Scientist: The target is a SAM-dependent methyltransferase from Campylobacter, possibly just one domain, and the site is a patch of helices and neighbouring loops. The binder is a nanobody.

Target sequence: MNKKDIWENIYKERSRCILYPSENFVGFFYRTFIKEKKENISILELGCGWGNNLNFLRQEGYNPTGIDFSQEAVDYLKKQNYDVHCNNISQIDVNKYQSKFDLIYACGVLECNNIPDIEKTLLFCYKALKENGKIYILSTNNDFYDKDLVPTPITKELFLSIIKKYDINFKNIQIDYLTKTLYNQEKTIKLIEITCSK

Starting nanobody: QVQLVESGGGLVQPGGSLRLSCVASGFTVSFIVSNWFRQAPGKEREFVAGVISSSGSTYYADSVKGRFTVSRDDAKNTVYLQMNSLKPEDTGVYYCKRYSSELGKSLWGQGTQVTVSS

Modelled complex:
Amino acid sequence: MNKKDIWENIYKERSRCILYPSENFVGFFYRTFIKEKKENISILELGCGWGNNLNFLRQEGYNPTGIDFSQEAVDYLKKQNYDVHCNNISQIDVNKYQSKFDLIYACGVLECNNIPDIEKTLLFCYKALKENGKIYILSTNNDFYDKDLVPTPITKELFLSIIKKYDINFKNIQIDYLTKTLYNQEKTIKLIEITCSK
Amino acid sequence: QVQLVESGGGLVQPGGSLRLSCVASGFTVSFIVSNWFRQAPGKEREFVAGVISSSGSTYYADSVKGRFTVSRDDAKNTVYLQMNSLKPEDTGVYYCKRYSSELGKSLWGQGTQVTVSS
Repeated sequence: MNKKDIWENIYKERSRCILYPSENFVGFFYRTFIKEKKENISILELGCGWGNNLNFLRQEGYNPTGIDFSQEAVDYLKKQNYDVHCNNISQIDVNKYQSKFDLIYACGVLECNNIPDIEKTLLFCYKALKENGKIYILSTNNDFYDKDLVPTPITKELFLSIIKKYDINFKNIQIDYLTKTLYNQEKTIKLIEITCSK
Repeated sequence: QVQLVESGGGLVQPGGSLRLSCVASGFTVSFIVSNWFRQAPGKEREFVAGVISSSGSTYYADSVKGRFTVSRDDAKNTVYLQMNSLKPEDTGVYYCKRYSSELGKSLWGQGTQVTVSS
């Protein structure tokens, strides 16, 4: 079963969509972009899934763009009039999106890819950000999930090595760690939160 | 039906303290993010402090770090802002903004005035 089939099955099993956004992303967004709504900022979500974070931004008066490789998720979101596109986040034509976004965010998606695809995705993000644009990454940091779901937990060392390898000049790099413990679990979910500016 | 009401503002001398409260009334709903903002006359509204419900993580604007503390009382559905070592620059209307996944939206309170007078 390839990666796309695995994720499409996950989306189907979660067909009763709970439109709860990532609380960490919500908190970040309010801290970073709190002004009365007087400017139109361009926002891209990588791996938008069923649109939980897109819905949050819509309710706040923004019109974000989303990309997800699940055609089923994209079709659902298009029916809700979201600006979404079916694509692999590691294969986006950078020329189409050069210096377009004030914010690019990825919640729970980078770690679902192999290292070469993560590298391509980060390079895309850097090129697609406007000057002073921001990237927000929230990803699994440990081996809580099976390798079929999370082949590449995201670490500080991996992120920094990719930035160095491709001479990516992010500024104001902030890296934080979060821990969640689920009932009846022997393991905890560790998350890494990365915020940078171009 | 759900309303946020701020209280605890007032006039205080520099170096003083105030404790603001933001209580949610109406139907019982939970909030996943609770933030405090402030707006001085003629200036844009700015972030002051916030708390994330699940982790308890708190965040502060650089201008208030070490002086302000955000906290919660979930039984009262209330978020607090303890403001110590107040400065004239802290003068403004303080608002809470809280996001509820159950409502699918955020709510603003009406604001409470804080005046730090030398």

Colleague: Every structure and effect on binding here is a computed estimate, not a measurement. Numbering runs sequentially along each chain, with no antibody scheme. Each trial makes swaps in the parent sequence, meaning the best nanobody so far.

Scientist: Would I52L with E102M disrupt binding to the target?

Colleague: No, predicted binding looks undisturbed. In CDR2, Leu52 keeps isoleucine's contact with target Glu23 and adds Gly27, while CDR3 position 102 has no steady partner either way. The nanobody shifts, gaining a hydrogen bond to target Asn55 but losing some packing, which may even out. Neither swap is kept.

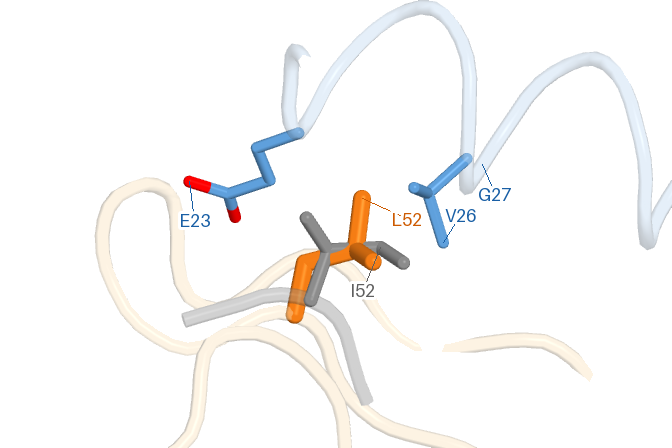
I52L near target Glu23, Val26 and Gly27, with the old binder overlaid on the new pose, the old side chain gray, the new orange and target residues blue. These views use one predicted model apiece and draw its polar contacts as dashes; the text goes by what most predictions agree on, which may be fewer bonds.

Scientist: Can I order Y99I with G104L without worrying about losing binding?

Colleague: No, predicted binding drops. In CDR3, Tyr99 lies against target Pro21, Val26, Tyr30 and Phe56, and Gly104 grazes target Gln59. Isoleucine may cover that hydrophobic patch poorly, or leucine may strain the loop, but the variant cannot be placed reliably. The parent sequence stays.

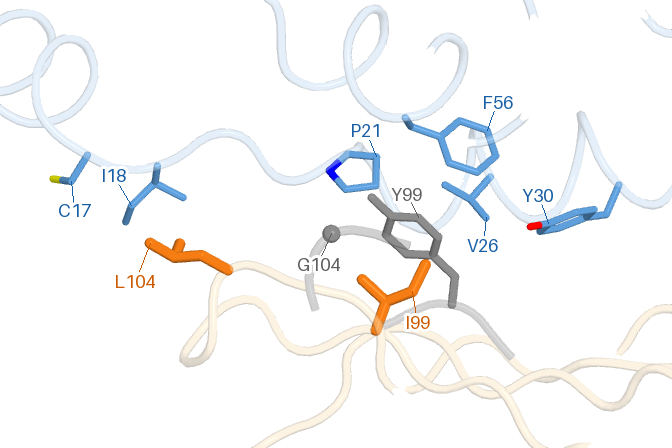
Y99I and G104L with target Pro21, Val26, Tyr30 and Phe56.

Scientist: Would you expect Y59K to destabilise the complex?

Colleague: No, I expect it to be stabilised. In CDR2, Tyr59 rests against target Arg31, whereas Lys59 hydrogen-bonds to the backbone of target Tyr30, Arg31 and Ile34. Its amine plausibly suits exposed carbonyls there. The nanobody shifts, its Arg38 gaining a salt bridge to target Glu36 and its Val33 losing some packing. Y59K is carried forward.

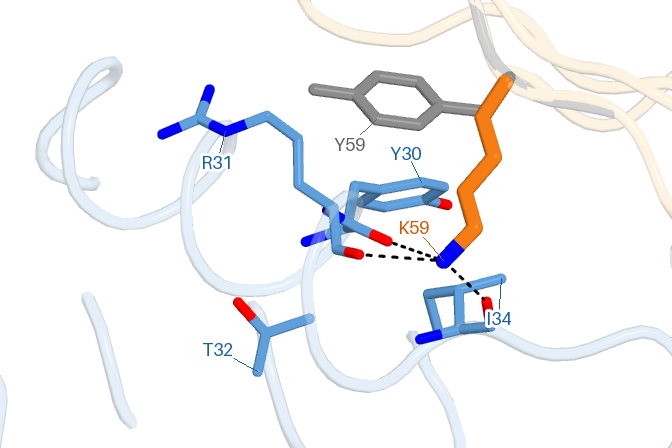
Y59K near target Tyr30, Arg31 and Ile34, with the old binder overlaid on the new pose.

Scientist: Would S54E with S106N disrupt binding?

Colleague: Yes, binding is predicted to weaken, so both are dropped. CDR2's Ser54 touches target Glu23, and CDR3's Ser106 hydrogen-bonds to target Gln59 and Glu60. The new contacts are uncertain, though a glutamate beside Glu23 could be repelled.

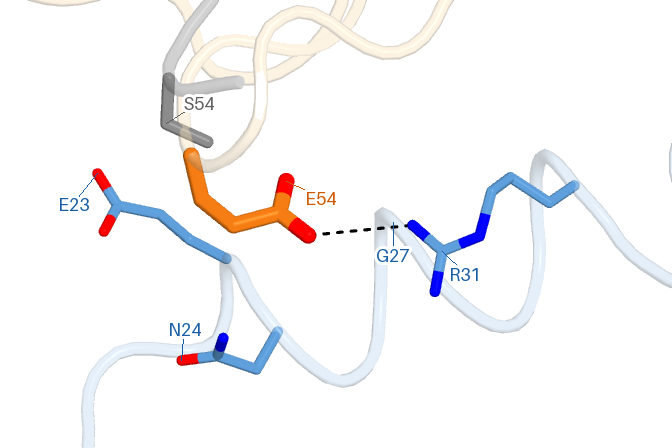
S54E with target Glu23, Asn24, Gly27 and Arg31.

Scientist: Can I safely order Y99V, S101R and K105I together?

Colleague: No, predicted binding falls sharply. In the parent sequence, which stays, Tyr99 contacts target Pro21, Phe56 and Gln59 and hydrogen-bonds to Asn55. Binder Ser101 meets target Tyr20, and Lys105 brushes target Gln59. Valine lacks tyrosine's reach and hydroxyl, but with three swaps and no dependable structure, the cause is unresolved.

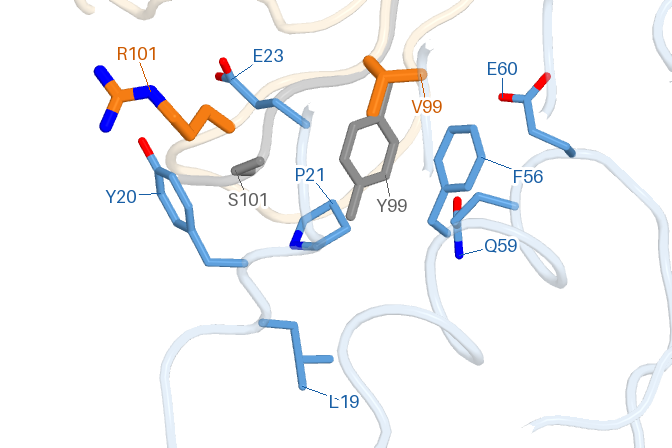
Y99V and S101R overlaid on the earlier pose, near target Tyr20, Pro21 and Phe56.

Scientist: Would I32L with I52L destabilise the complex?

Colleague: No, the modelled complex is stabilised, and both are kept. CDR1 position 32 trades target Pro21 for Glu23 and Val26, while position 52 leaves target Tyr30 and only skims Val26 and Gly27. Leucine's different branching may fit this helix better, though neither swap is tested alone.

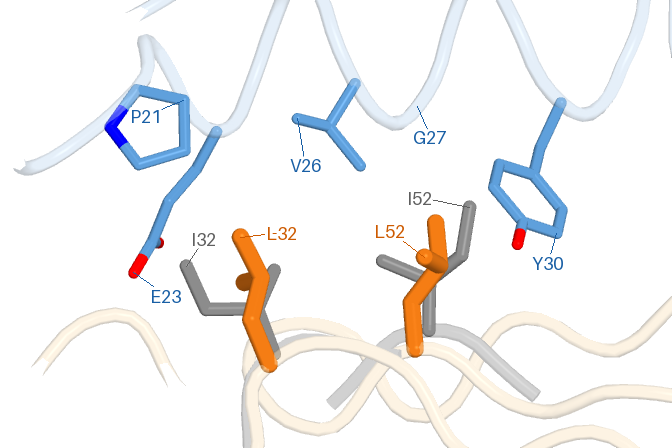
I32L and I52L with target Pro21, Glu23, Val26, Gly27 and Tyr30.

Scientist: Would L52Y with S54Y disrupt binding?

Colleague: Yes, predicted binding is badly disrupted, and both are discarded. Binder Leu52 lightly touches target Val26 and Gly27, as Ser54 does target Glu23. Light contact need not mean spare room: two rings may crowd the helix, although their placement is uncertain.

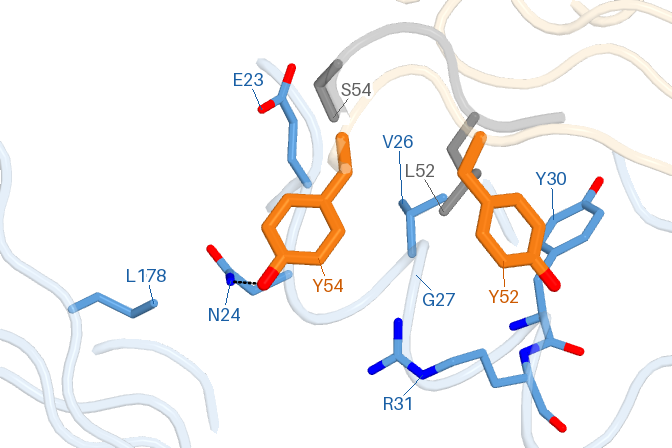
L52Y and S54Y with target Glu23, Val26 and Gly27.

Scientist: Can I order V33Y with N35M without losing binding?

Colleague: No, expect a steep drop. Both CDR1 residues sit against target Tyr30, and Asn35 also hydrogen-bonds to it. No trustworthy arrangement emerges, but methionine would presumably forfeit that bond, and tyrosine may be too large. Neither is kept.

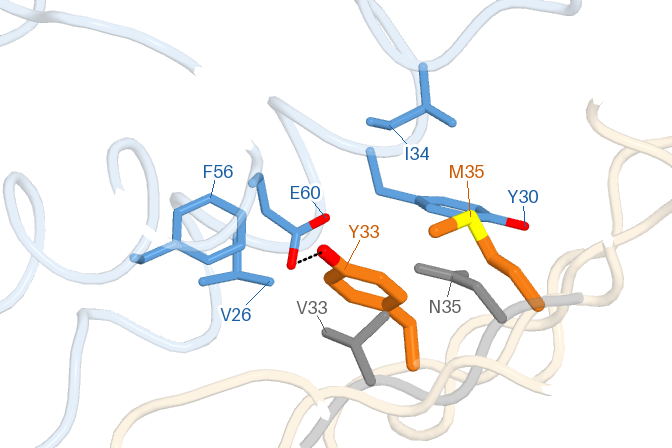
V33Y and N35M with target Val26, Tyr30 and Phe56.

Scientist: Would you expect Y99W with S101L to destabilise the complex?

Colleague: Yes, severely, by the prediction, so the parent sequence stands. Tryptophan is aromatic too, but bulkier, and lacks the hydroxyl that can link Tyr99 to target Asn55. Leucine enlarges the residue facing target Tyr20. Either might interfere, but the new contacts are unknown.

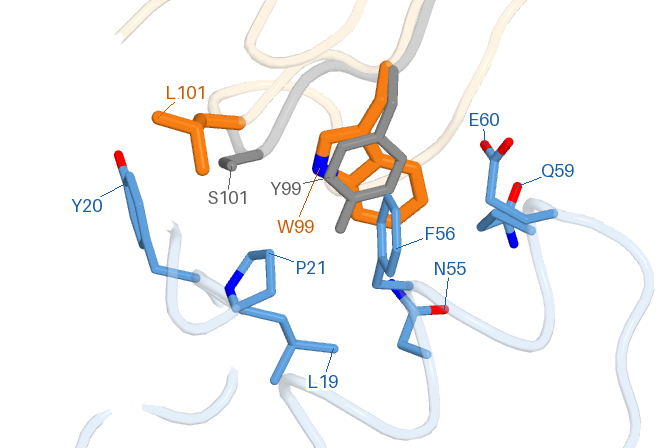
Y99W and S101L overlaid on the earlier pose, near target Tyr20, Asn55 and Phe56.

Scientist: Would S101H alone disrupt binding?

Colleague: Yes, computed binding weakens, and the swap is dropped. His101 retains serine's contact with target Tyr20 and adds Pro21, so the contacts don't explain the loss.

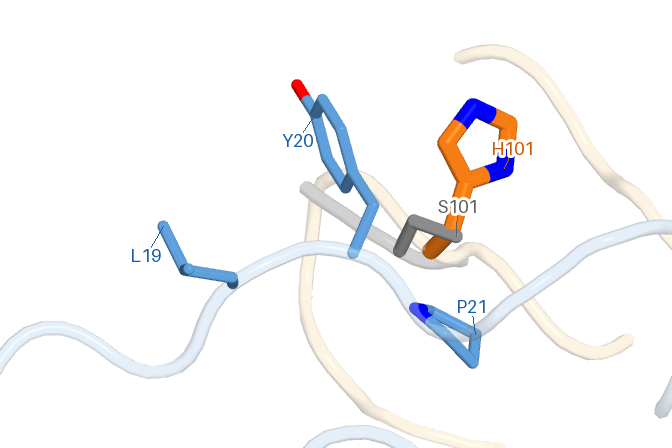
S101H with target Leu19, Tyr20 and Pro21.

Scientist: Can I order S101T with E102S without worrying?

Colleague: Yes, binding is predicted to improve, and both join the parent sequence. Thr101 still meets target Tyr20, while position 102 moves its faint contact from target Tyr20 to Leu19. Binder Leu32 also gains target Pro21. The pair may help the loops settle.

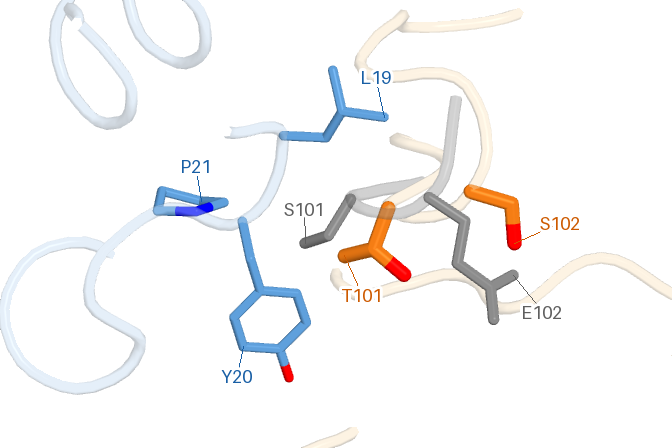
S101T and E102S with target Leu19, Tyr20 and Pro21.

Scientist: Would S54G, T101S and S106A destabilise the complex?

Colleague: Yes, the modelled complex is much less stable, so none is kept. Positions 54 and 101 hold their contacts. Ala106 retains the backbone hydrogen bond to target Gln59 but loses serine's packing there and its bond to Glu60. Binder Val33 also loses target Phe56. The missing hydroxyl is a plausible but unproven cause.

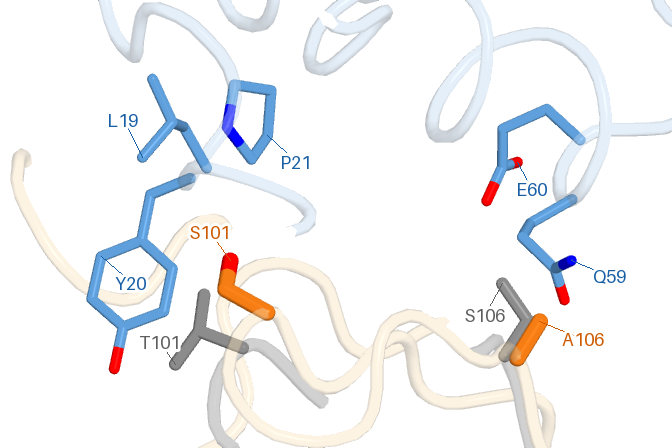
S106A and T101S with target Tyr20, Gln59 and Glu60.

Scientist: Would L32H with S106K disrupt binding?

Colleague: Yes, predicted binding suffers greatly, and the parent sequence stays. The variant's placement is unclear. Polar histidine may replace leucine poorly against target Pro21, Glu23 and Val26, and lysine, despite its complementary charge, may be too long to mimic serine at target Glu60.

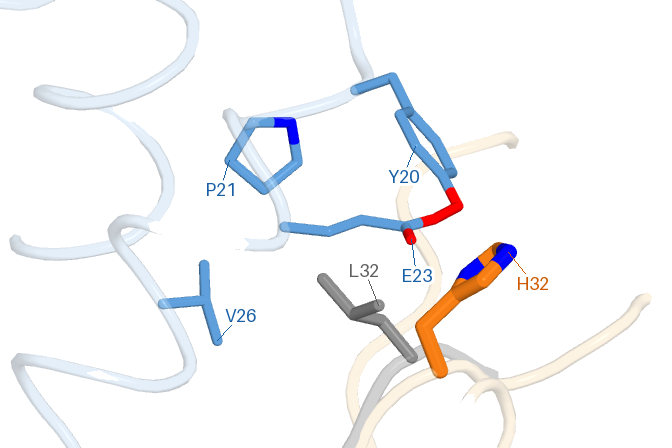
L32H overlaid on the earlier pose, near target Pro21, Glu23 and Val26.

Scientist: Can I order K59Y with T101V without losing binding?

Colleague: No, binding is expected to drop, so neither is adopted. Tyr59 lies against target Tyr30 and Arg31 but gives up lysine's hydrogen bonds to the backbone. Val101 still touches target Tyr20, while packing against target Phe56 and Glu36 disappears elsewhere. Either swap could contribute.

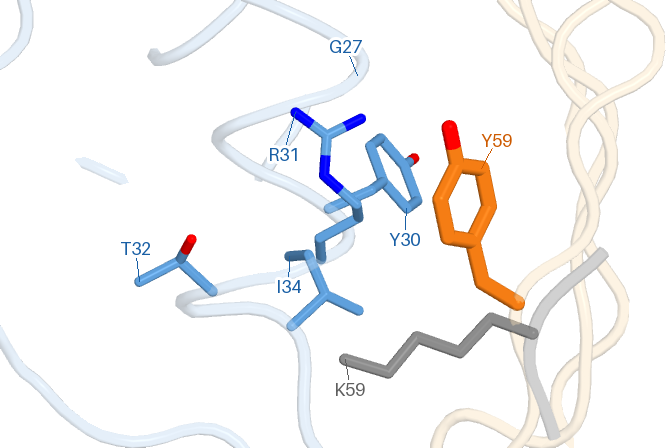
K59Y with target Tyr30, Arg31 and Ile34.

Scientist: Would you expect S53Q, S54G and K59I to destabilise the complex?

Colleague: No, it is predicted to be stabilised, and all three are kept. Gln53 gains a faint contact with target Glu23, and Gly54 turns a light touch into a backbone hydrogen bond to it. Ile59 replaces lysine's hydrogen bonds with packing against target Tyr30 and Arg31, so those bonds appear dispensable here. The salt bridge to target Glu36 goes, but so does a nearby like-charge pairing, and packing grows at target Glu23, Val26 and Ile34.

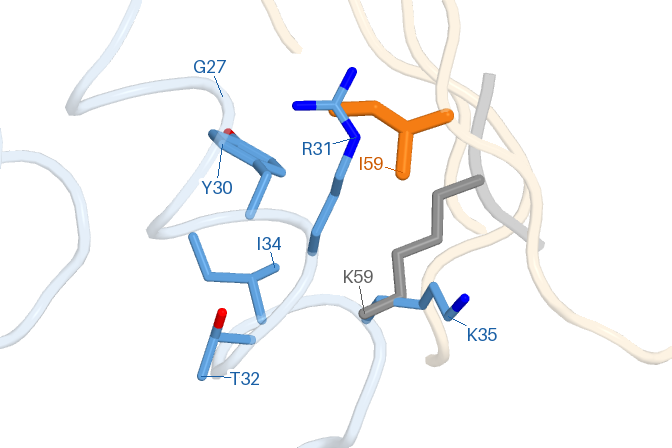
K59I with target Tyr30, Arg31 and Ile34.

Scientist: Would G54K with K97Y disrupt binding?

Colleague: Yes, predicted binding is far weaker, and both are rejected. Tyrosine cannot reproduce the salt bridge from CDR3's Lys97 to target Glu60, and lysine might distort the backbone through which Gly54 bonds to target Glu23. Without a reliable structure, these remain inferences.

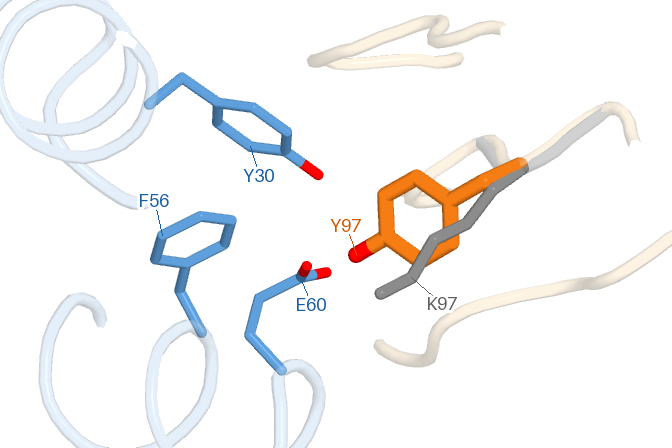
K97Y overlaid on the earlier pose, near target Tyr30, Phe56 and Glu60.

Scientist: Which design is best overall?

Colleague: The one carrying I32L, I52L, S53Q, S54G, Y59I, S101T and E102S. It is predicted to bind far better than the start, with a confidently modelled interface.

Final nanobody: QVQLVESGGGLVQPGGSLRLSCVASGFTVSFLVSNWFRQAPGKEREFVAGVLQGSGSTIYADSVKGRFTVSRDDAKNTVYLQMNSLKPEDTGVYYCKRYSTSLGKSLWGQGTQVTVSS

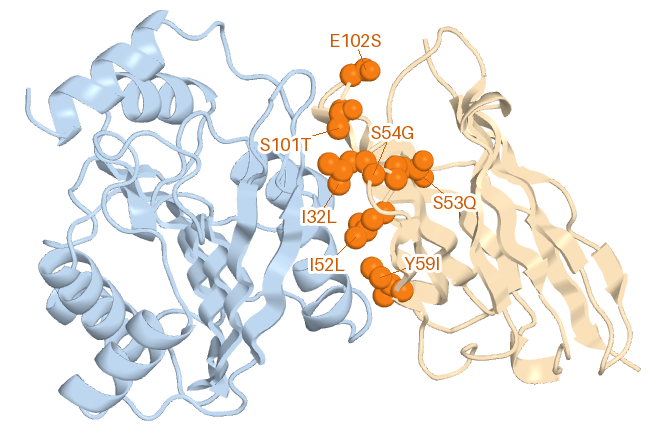
The final complex, with the target pale blue, the binder pale orange and side chains that differ from the start as orange spheres.

Scientist: What does this target want from a binder?

Colleague: The predictions favor aliphatic side chains at binder positions 32, 33, 52 and 59, covering the target from Pro21 to Arg31, though lysine also serves at 59. Around them sit polar contacts: binder Asn35 to target Tyr30, Gly54 and Ser55 to target Glu23, and Lys97 and Ser106 to target Glu60. They also favor Tyr99, spanning target Pro21, Asn55 and Phe56, and a small polar residue such as Thr101 against target Tyr20.

They disfavor histidine at binder position 101. On the weaker evidence of combined swaps, they also disfavor replacing Tyr99, Lys97 or Ser106, adding rings at 32, 33, 52 or 54, and placing a charge at 54.